Client: The target is a contact-dependent growth inhibition system immunity protein from an unclassified Curtobacterium.

Target sequence: MKPSLERLRELGALAPHVYDFLAAYFNYDWDLDYADAESLYADSLDRLRPTARDQYVAEARLLERELPDDESVLEYIYWVGAAIDFEGDFGVSPVEWLRGLVERLEHPRPLPSDHRESSSG

Starting antibody Fv: VH: QVQLQQSGPRLVRPSQTLSLTCAISGDSISKKPAYWSWIRQSPSRGLEWLGRTFINNPRNNKYAVSVESRITVNPDTSRNQFTLQLNSVTPEDTALYYCARAGIGPIEDYTFDYWGQGTLVTVSS VL: QSALTQPASVSGSPGQSITISCTGTSSGVVLNFYLHWYQQHPDKAPKVLLYEVDYRASGVSSRFSGSKSGNTASLTISGLQAEDQADYHCQSYLLAFSMVFGGGTKLTVL

Co-folded model of the target and the binder:
């Protein structure tokens, strides 16, 4: 079932970090800055520190629960304004894409040697 | 290297509109998403965030409740700059005004990593 | 009333360690991973010192460290030096990314 505009706004407010990430990083010209979606994820999601990652995971899981089918995921991404071609950029359906986002947040690839250092050690 | 250069009047009379401009060099306002922001500082209130513009999605423009009825922050992509307009000023709006950039999302953590040089604005008759 | 409360001033002697606190005072403020610290010398704009509670900005000395317990974040400066004399500000955000700063702390090095 297609979510209402009011519901989409509510989900954006409940998952604000994921909303900003999608709107900012998958902007219309994102493929001028990144060769593919993998390189975008490597430069962004994989660099999250554990505490911040927990917040992004919680928000993405909320979206997965509240957007259970392809139509609802597609409508949310369209409302966000994220330039995601599910099949072209990821080779998957909208629901599979959202599951893939959750999985990438939970299982990041290893950080390169230039990652940030904690002051507390 | 990103640099923010401010310009605008230093004296504004009560009830007038305060207008300031922040010119960006070393980066594009439209190319890499960020919160392009205005912050002011006074002895009585310290640093006070006023608002921001986000060009990639204008519904993410946001203003501090204390000034939201009087403030507008606008991008100007053709000149690679953004502006502050604060209407109906009073002497309580006297402050050092900064423009600043806050990065968005996982990499940049919503930190204000670049600041303008500051403009001291006095509101007085 | 800022949603983040800092002491107005702290002081210390060269070589000592000092700590500056930043406490959330509103039920709408959650001290979380997005709490940052700025250093501001007289007549200059603030500069990022620490972000995400305890991650040092590029070029910042390891004498600066951060921590968090409950809804209080702390900035610790060890081996205090004259150039550390400055104002220190904490920053976080409210829901919908409305940014909020603490009131600021003036550090005096005696």

Consultant: All structures and binding effects here come from computed models of the complex, not from measurements.

Client: Numbering each chain sequentially, with H: for heavy, L: for light and target residues unprefixed, how does L:tyrosine 55 to asparagine fare with L:tyrosine 93 to isoleucine?

Consultant: It underperforms the start, our reference, by a wide margin in silico. L:Tyr55 lay against Arg49 and the target's tail, while L:Tyr93 hydrogen-bonded to His17. The variant has no reliably predicted placement, and either lost ring could be responsible.

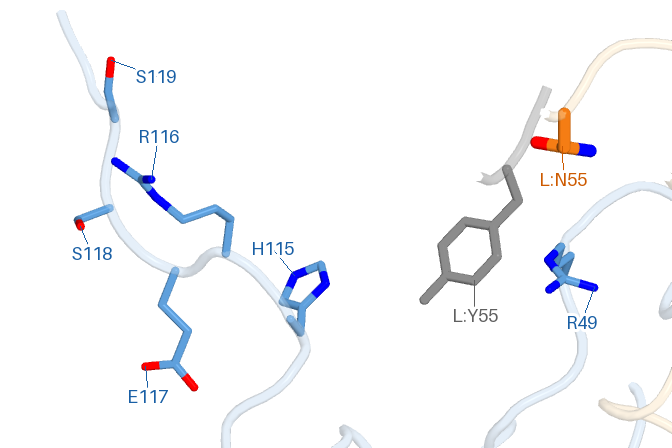
L:tyrosine 55 to asparagine near Arg49 and Arg116, with the old side chain gray, the new orange and target residues blue. In every panel, a dashed line is a polar contact in that particular model; the discussion ignores those that don't recur across predictions.

Client: What about L:tyrosine 51 to tryptophan, in the framework?

Consultant: It ties the reference in silico and is not kept. Tyrosine hydrogen-bonded to Arg116, whereas tryptophan only grazes Arg49. Neighboring contacts with Ser119 also disappear, suggesting that the tail contributes little.

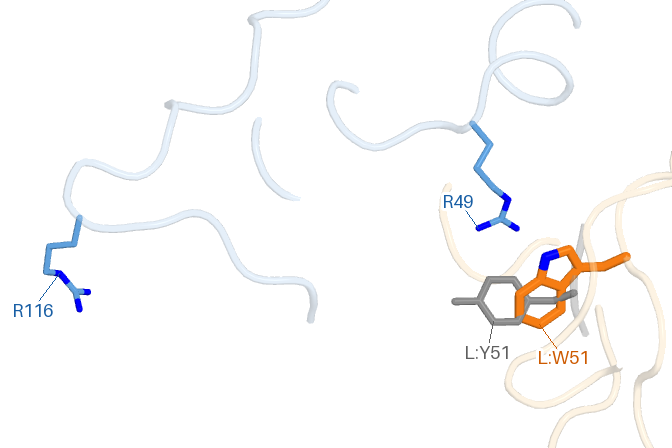
L:tyrosine 51 to tryptophan, with Arg49 and Arg116.

Client: And H:proline 106 to leucine with L:phenylalanine 97 to lysine?

Consultant: This variant underperforms severely in silico. H:Pro106 nestled among Phe21, Tyr25, Leu48 and Tyr56, and L:Phe97 covered Pro16, His17 and Asp20. No dependable complex emerges. Loosening CDR-H3 or putting charge on a packing surface could explain that.

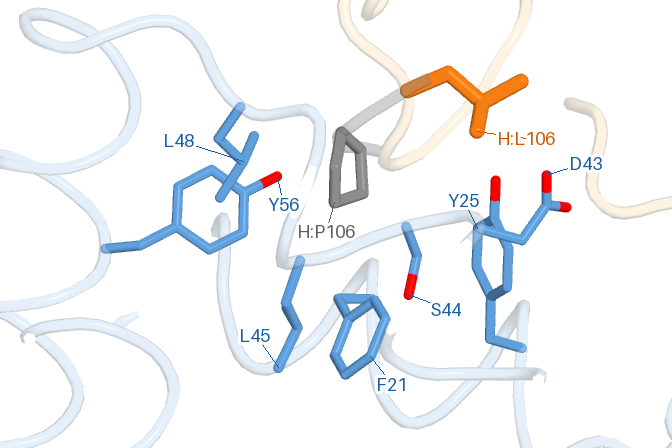
H:proline 106 to leucine, with Phe21, Tyr25, Leu48 and Tyr56.

Client: L:phenylalanine 33 to leucine, plus L:tyrosine 55 to aspartate?

Consultant: The predicted result is level, so the reference stays. Leucine preserves the ring's contacts with His17, Thr51, Ala52 and Gln55. Aspartate keeps Arg49 but releases the tail. That tolerance casts suspicion on L:Ile93 in the first variant.

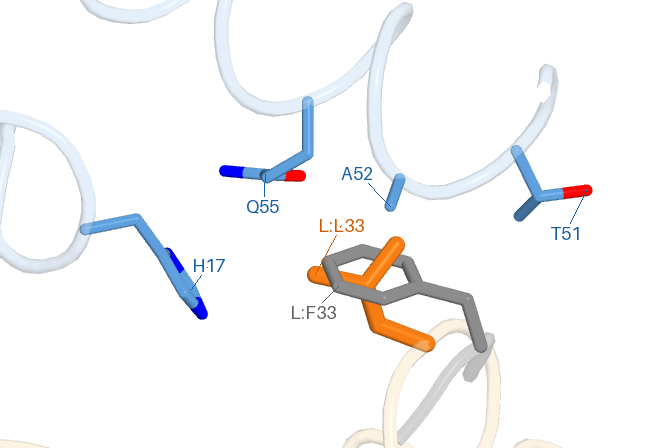
L:phenylalanine 33 to leucine, with His17, Thr51, Ala52 and Gln55.

Client: How about H:asparagine 56 to arginine with H:isoleucine 107 to proline?

Consultant: The pair outperforms in silico and becomes the reference. Where asparagine skimmed Asn27, arginine rests against it and forms a salt bridge with Asp33. Proline trades isoleucine's contacts with Tyr25, Asp43 and Ser44 for Arg47. Charge pairing or a stiffer CDR-H3 may help, but their effects cannot be separated.

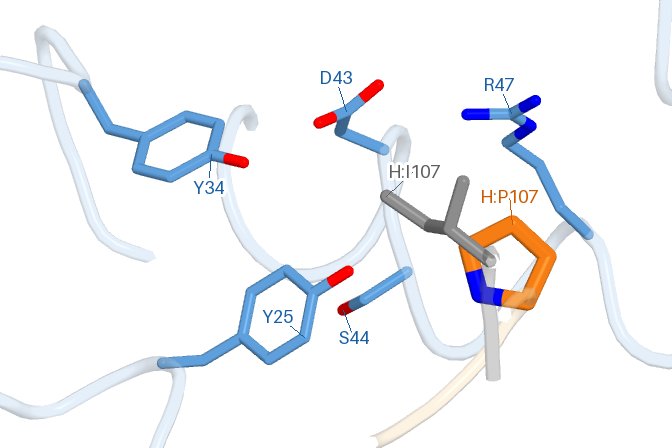
H:isoleucine 107 to proline, with Tyr25, Asp43, Ser44 and Arg47.

Client: H:asparagine 57 to serine, together with L:tyrosine 55 to tryptophan?

Consultant: Little changes in silico, and neither is retained. Serine loses asparagine's faint touch on Ala23 and Val80. Tryptophan extends beyond Arg49 to Arg116 and Glu117, again suggesting that tail coverage earns little.

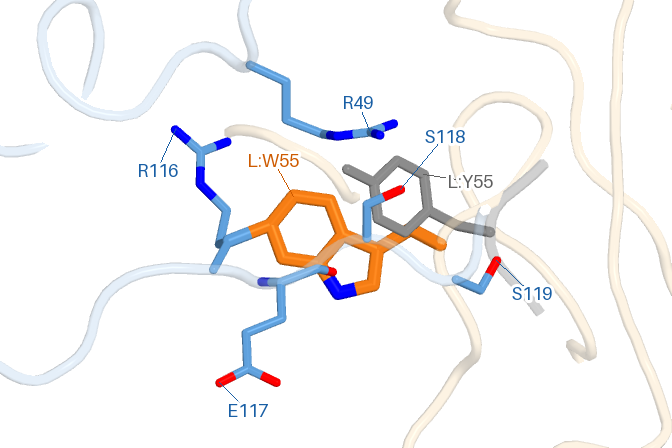
L:tyrosine 55 to tryptophan, with Arg49, Arg116 and Glu117.

Client: What does L:phenylalanine 33 to tyrosine do?

Consultant: It underperforms in silico. This CDR-L1 ring keeps Thr51 but loses Ala52, whose backbone now hydrogen-bonds to L:Tyr34. The added hydroxyl may suit this patch less well than nonpolar phenylalanine or leucine does.

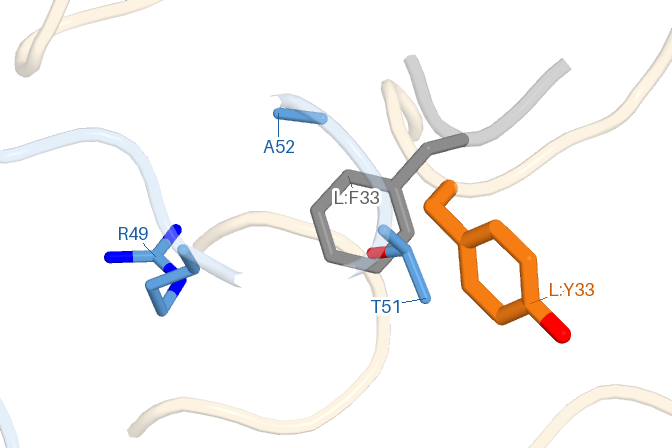
L:phenylalanine 33 to tyrosine, with Arg49, Thr51 and Ala52.

Client: And L:tyrosine 34 to isoleucine?

Consultant: In silico it outperforms by a large margin, becoming the reference. Tyrosine touched His17 and Ala52; isoleucine keeps only His17. Elsewhere, H:Lys62 meets Tyr19 and H:Pro106 meets Arg47, so the smaller side chain may let the whole antibody settle more favorably.

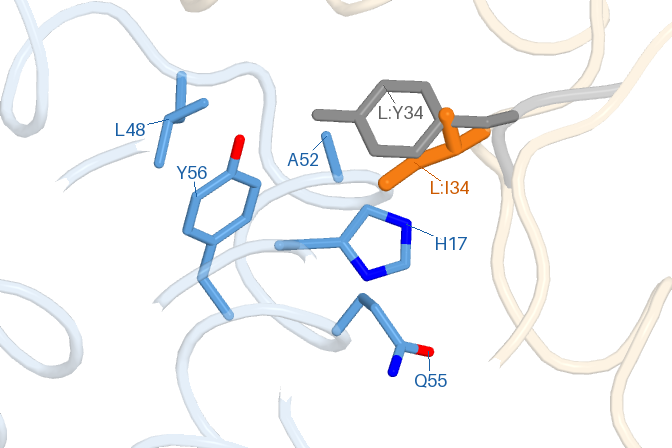
L:tyrosine 34 to isoleucine, with His17, Ala52 and Tyr56.

Client: H:tyrosine 35 to glutamate, with H:aspartate 109 to glutamate?

Consultant: This variant outperforms in silico, and both replacements enter the reference. H:Glu35 gives up tyrosine's hydrogen bond to Asp20. H:Glu109 keeps aspartate's bond to Tyr56 and, being a methylene longer, also lies against that ring and Ala52. The added reach plausibly helps, though neither replacement is tested alone.

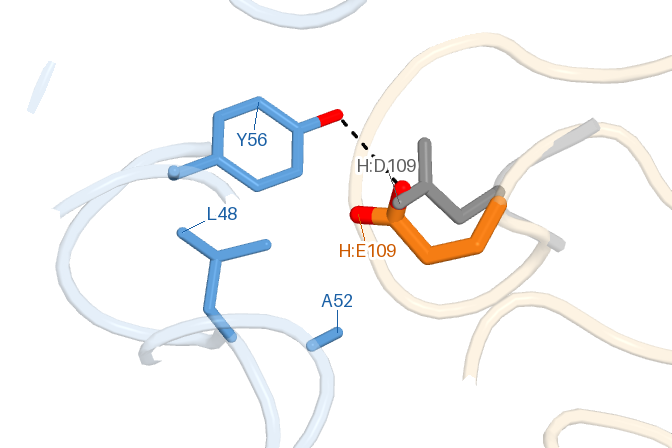
H:aspartate 109 to glutamate, with Leu48, Ala52 and Tyr56.

Client: What happens with H:arginine 56 to glutamine?

Consultant: It matches the reference in silico, so arginine stays. By now arginine rests on Asn27 without its Asp33 salt bridge, and glutamine merely brushes Asn27. Positive charge looks dispensable here.

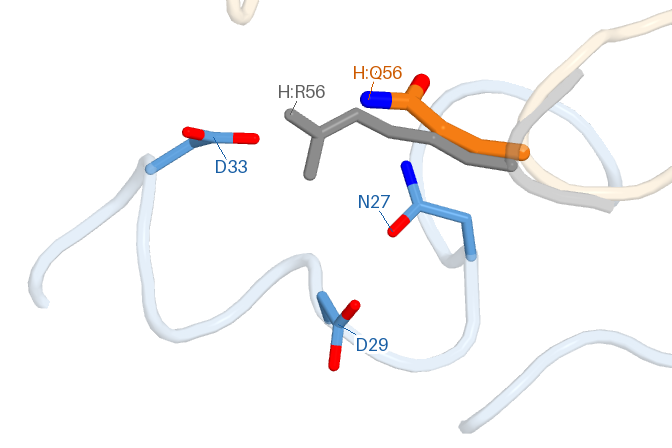
H:arginine 56 to glutamine, with Asn27, Asp29 and Asp33.

Client: H:lysine 31 to tyrosine, plus L:asparagine 32 to histidine?

Consultant: Together they underperform in silico. Lysine lay along the target's Asp33 and Tyr34, which the new ring fails to engage. L:His32, like the asparagine, is marginal near His17. Losing a flexible cation beside an acidic residue is one possible cause.

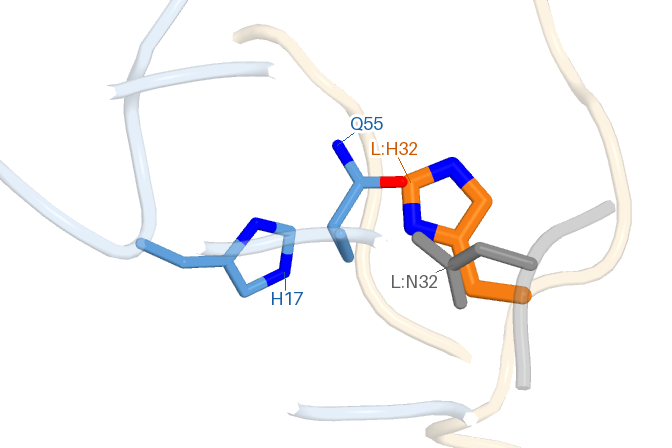
L:asparagine 32 to histidine, with His17 and Gln55.

Client: How about L:isoleucine 34 to leucine with L:arginine 56 to glycine?

Consultant: That is a draw in silico, and neither is kept. Leucine touches His17 more lightly than isoleucine, while neither L:Arg56 nor glycine holds the target. A modest aliphatic side chain at L:34 seems to matter more than its exact branching.

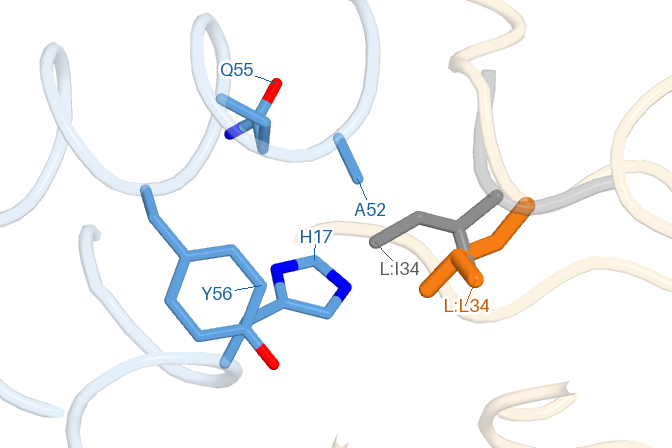
L:isoleucine 34 to leucine, with His17, Ala52 and Gln55.

Client: H:arginine 52 to asparagine, alongside H:isoleucine 104 to valine?

Consultant: The combination underperforms in silico. Short, neutral asparagine forfeits the salt bridge with Asp20. Valine still covers Asp20 and Ala24, but isoleucine's backbone hydrogen bond to Tyr25 is gone. Either polar loss could be costly.

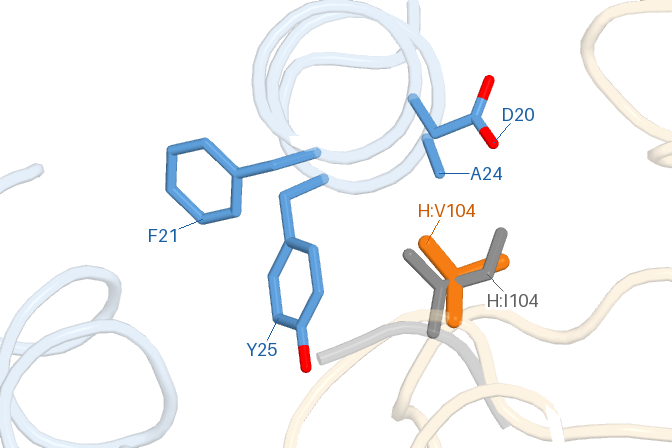
H:isoleucine 104 to valine, with Asp20, Ala24 and Tyr25.

Client: And H:asparagine 57 to glutamine?

Consultant: Predicted performance holds steady, and asparagine remains. Both amides hydrogen-bond to the backbone of Ala23 and Gly81. The longer glutamine also reaches Asn27, without evident benefit.

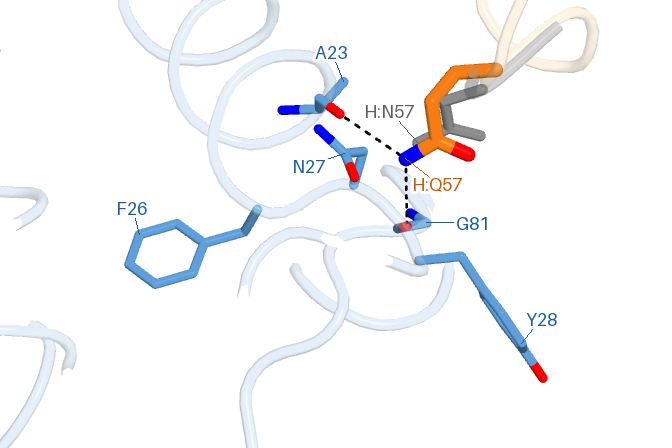
H:asparagine 57 to glutamine, with Ala23, Asn27 and Gly81.

Client: What of L:arginine 56 to glutamine?

Consultant: It is on par in silico, leaving the reference unchanged. Neither side chain at this CDR-L2 position engages the target consistently, which probably explains the indifference.

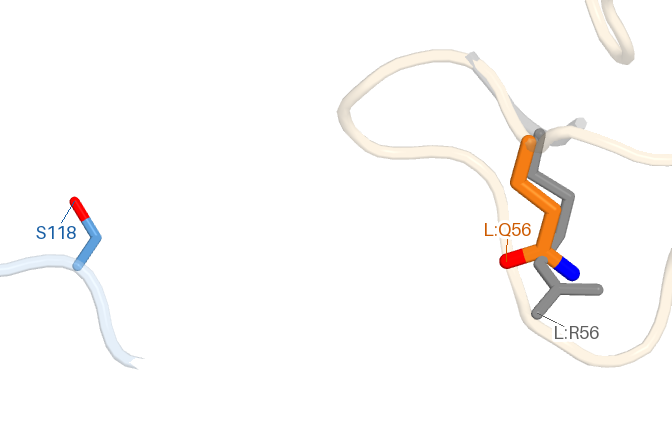
L:arginine 56 to glutamine, with Ser118.

Client: H:isoleucine 104 to histidine, with H:proline 107 to glutamate?

Consultant: In silico, this underperforms. Glutamate forms a salt bridge with Arg47, where proline no longer had a stable partner. Histidine, however, keeps only Asp20, losing Ala24 and the backbone bond to Tyr25. The new charge pair apparently cannot offset poorer packing or a looser loop.

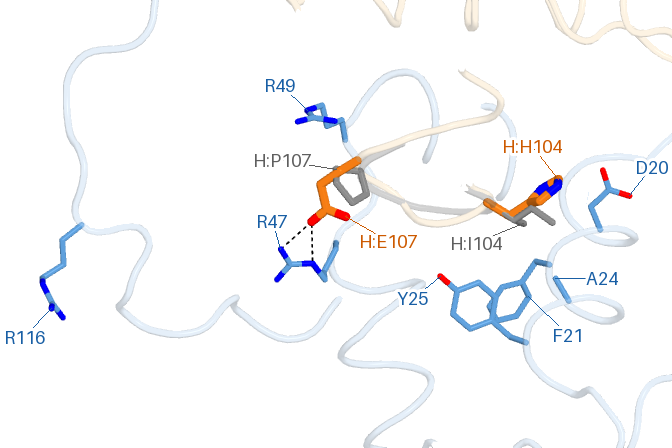
H:isoleucine 104 to histidine and H:proline 107 to glutamate, with Asp20, Ala24, Tyr25 and Arg47.

Client: How does H:asparagine 60 to tryptophan fare with L:arginine 56 to leucine?

Consultant: It underperforms heavily in silico. Asparagine hydrogen-bonded to Tyr19 and the Val80 backbone. Tryptophan spreads over Tyr19, Asp20 and Ala23 without those bonds, and the salt bridge from H:Arg52 to Asp20 vanishes. Since L:56 remains disengaged and tolerates other replacements, the bulky ring is the likelier cause.

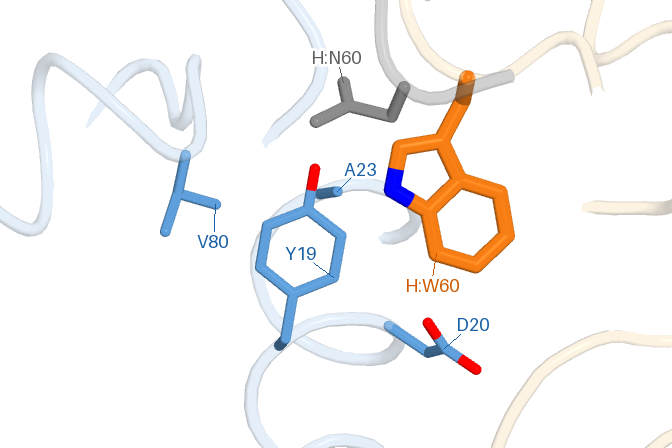
H:asparagine 60 to tryptophan, with Tyr19, Asp20, Ala23 and Val80.

Client: Which design comes out best overall?

Consultant: The one carrying H:Glu35, H:Arg56, H:Pro107, H:Glu109 and L:Ile34. It far outperforms the start in silico, with a confidently predicted interface.

Its sequence: VH: QVQLQQSGPRLVRPSQTLSLTCAISGDSISKKPAEWSWIRQSPSRGLEWLGRTFIRNPRNNKYAVSVESRITVNPDTSRNQFTLQLNSVTPEDTALYYCARAGIGPPEEYTFDYWGQGTLVTVSS VL: QSALTQPASVSGSPGQSITISCTGTSSGVVLNFILHWYQQHPDKAPKVLLYEVDYRASGVSSRFSGSKSGNTASLTISGLQAEDQADYHCQSYLLAFSMVFGGGTKLTVL

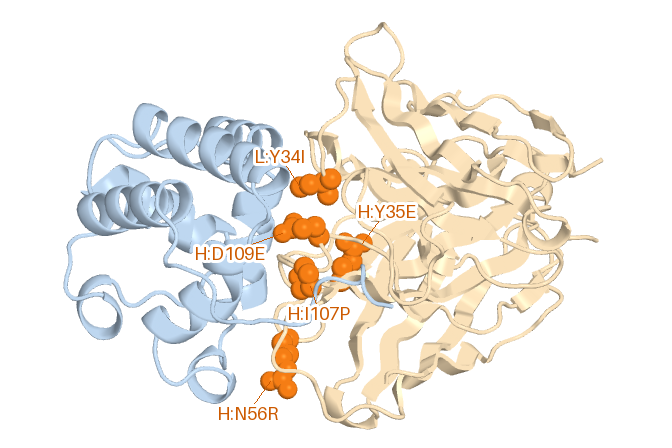
The whole final complex, with the target pale blue, the binder pale orange and side chains differing from the start as orange spheres.

Client: So what does this target want from a binder?

Consultant: The predictions favor a close fit along the target helix from Pro16 to Tyr25. Its polar groups take matched partners: Asp20 pairs with positive H:Arg52 and the hydrogen-bonding H:Tyr110 and L:Tyr93, and Tyr19 with the small amide of H:Asn60. Nonpolar H:Phe54, H:Ile104 and L:Phe97 cover the same helix. Nearby, the models favor proline at H:106 against Leu48, glutamate at H:109 reaching Tyr56, and a nonpolar residue at L:33. The clearest single gain comes from a medium aliphatic side chain at L:34, beside His17.

They disfavor tyrosine at L:33 or L:34. With less certainty, because the replacements come in pairs, they also warn against bulk at H:60, polarity at H:104, and giving up H:Lys31, H:Arg52, H:Pro106 or the CDR-L3 aromatics. Extra contact with the target's tail brings no predicted advantage.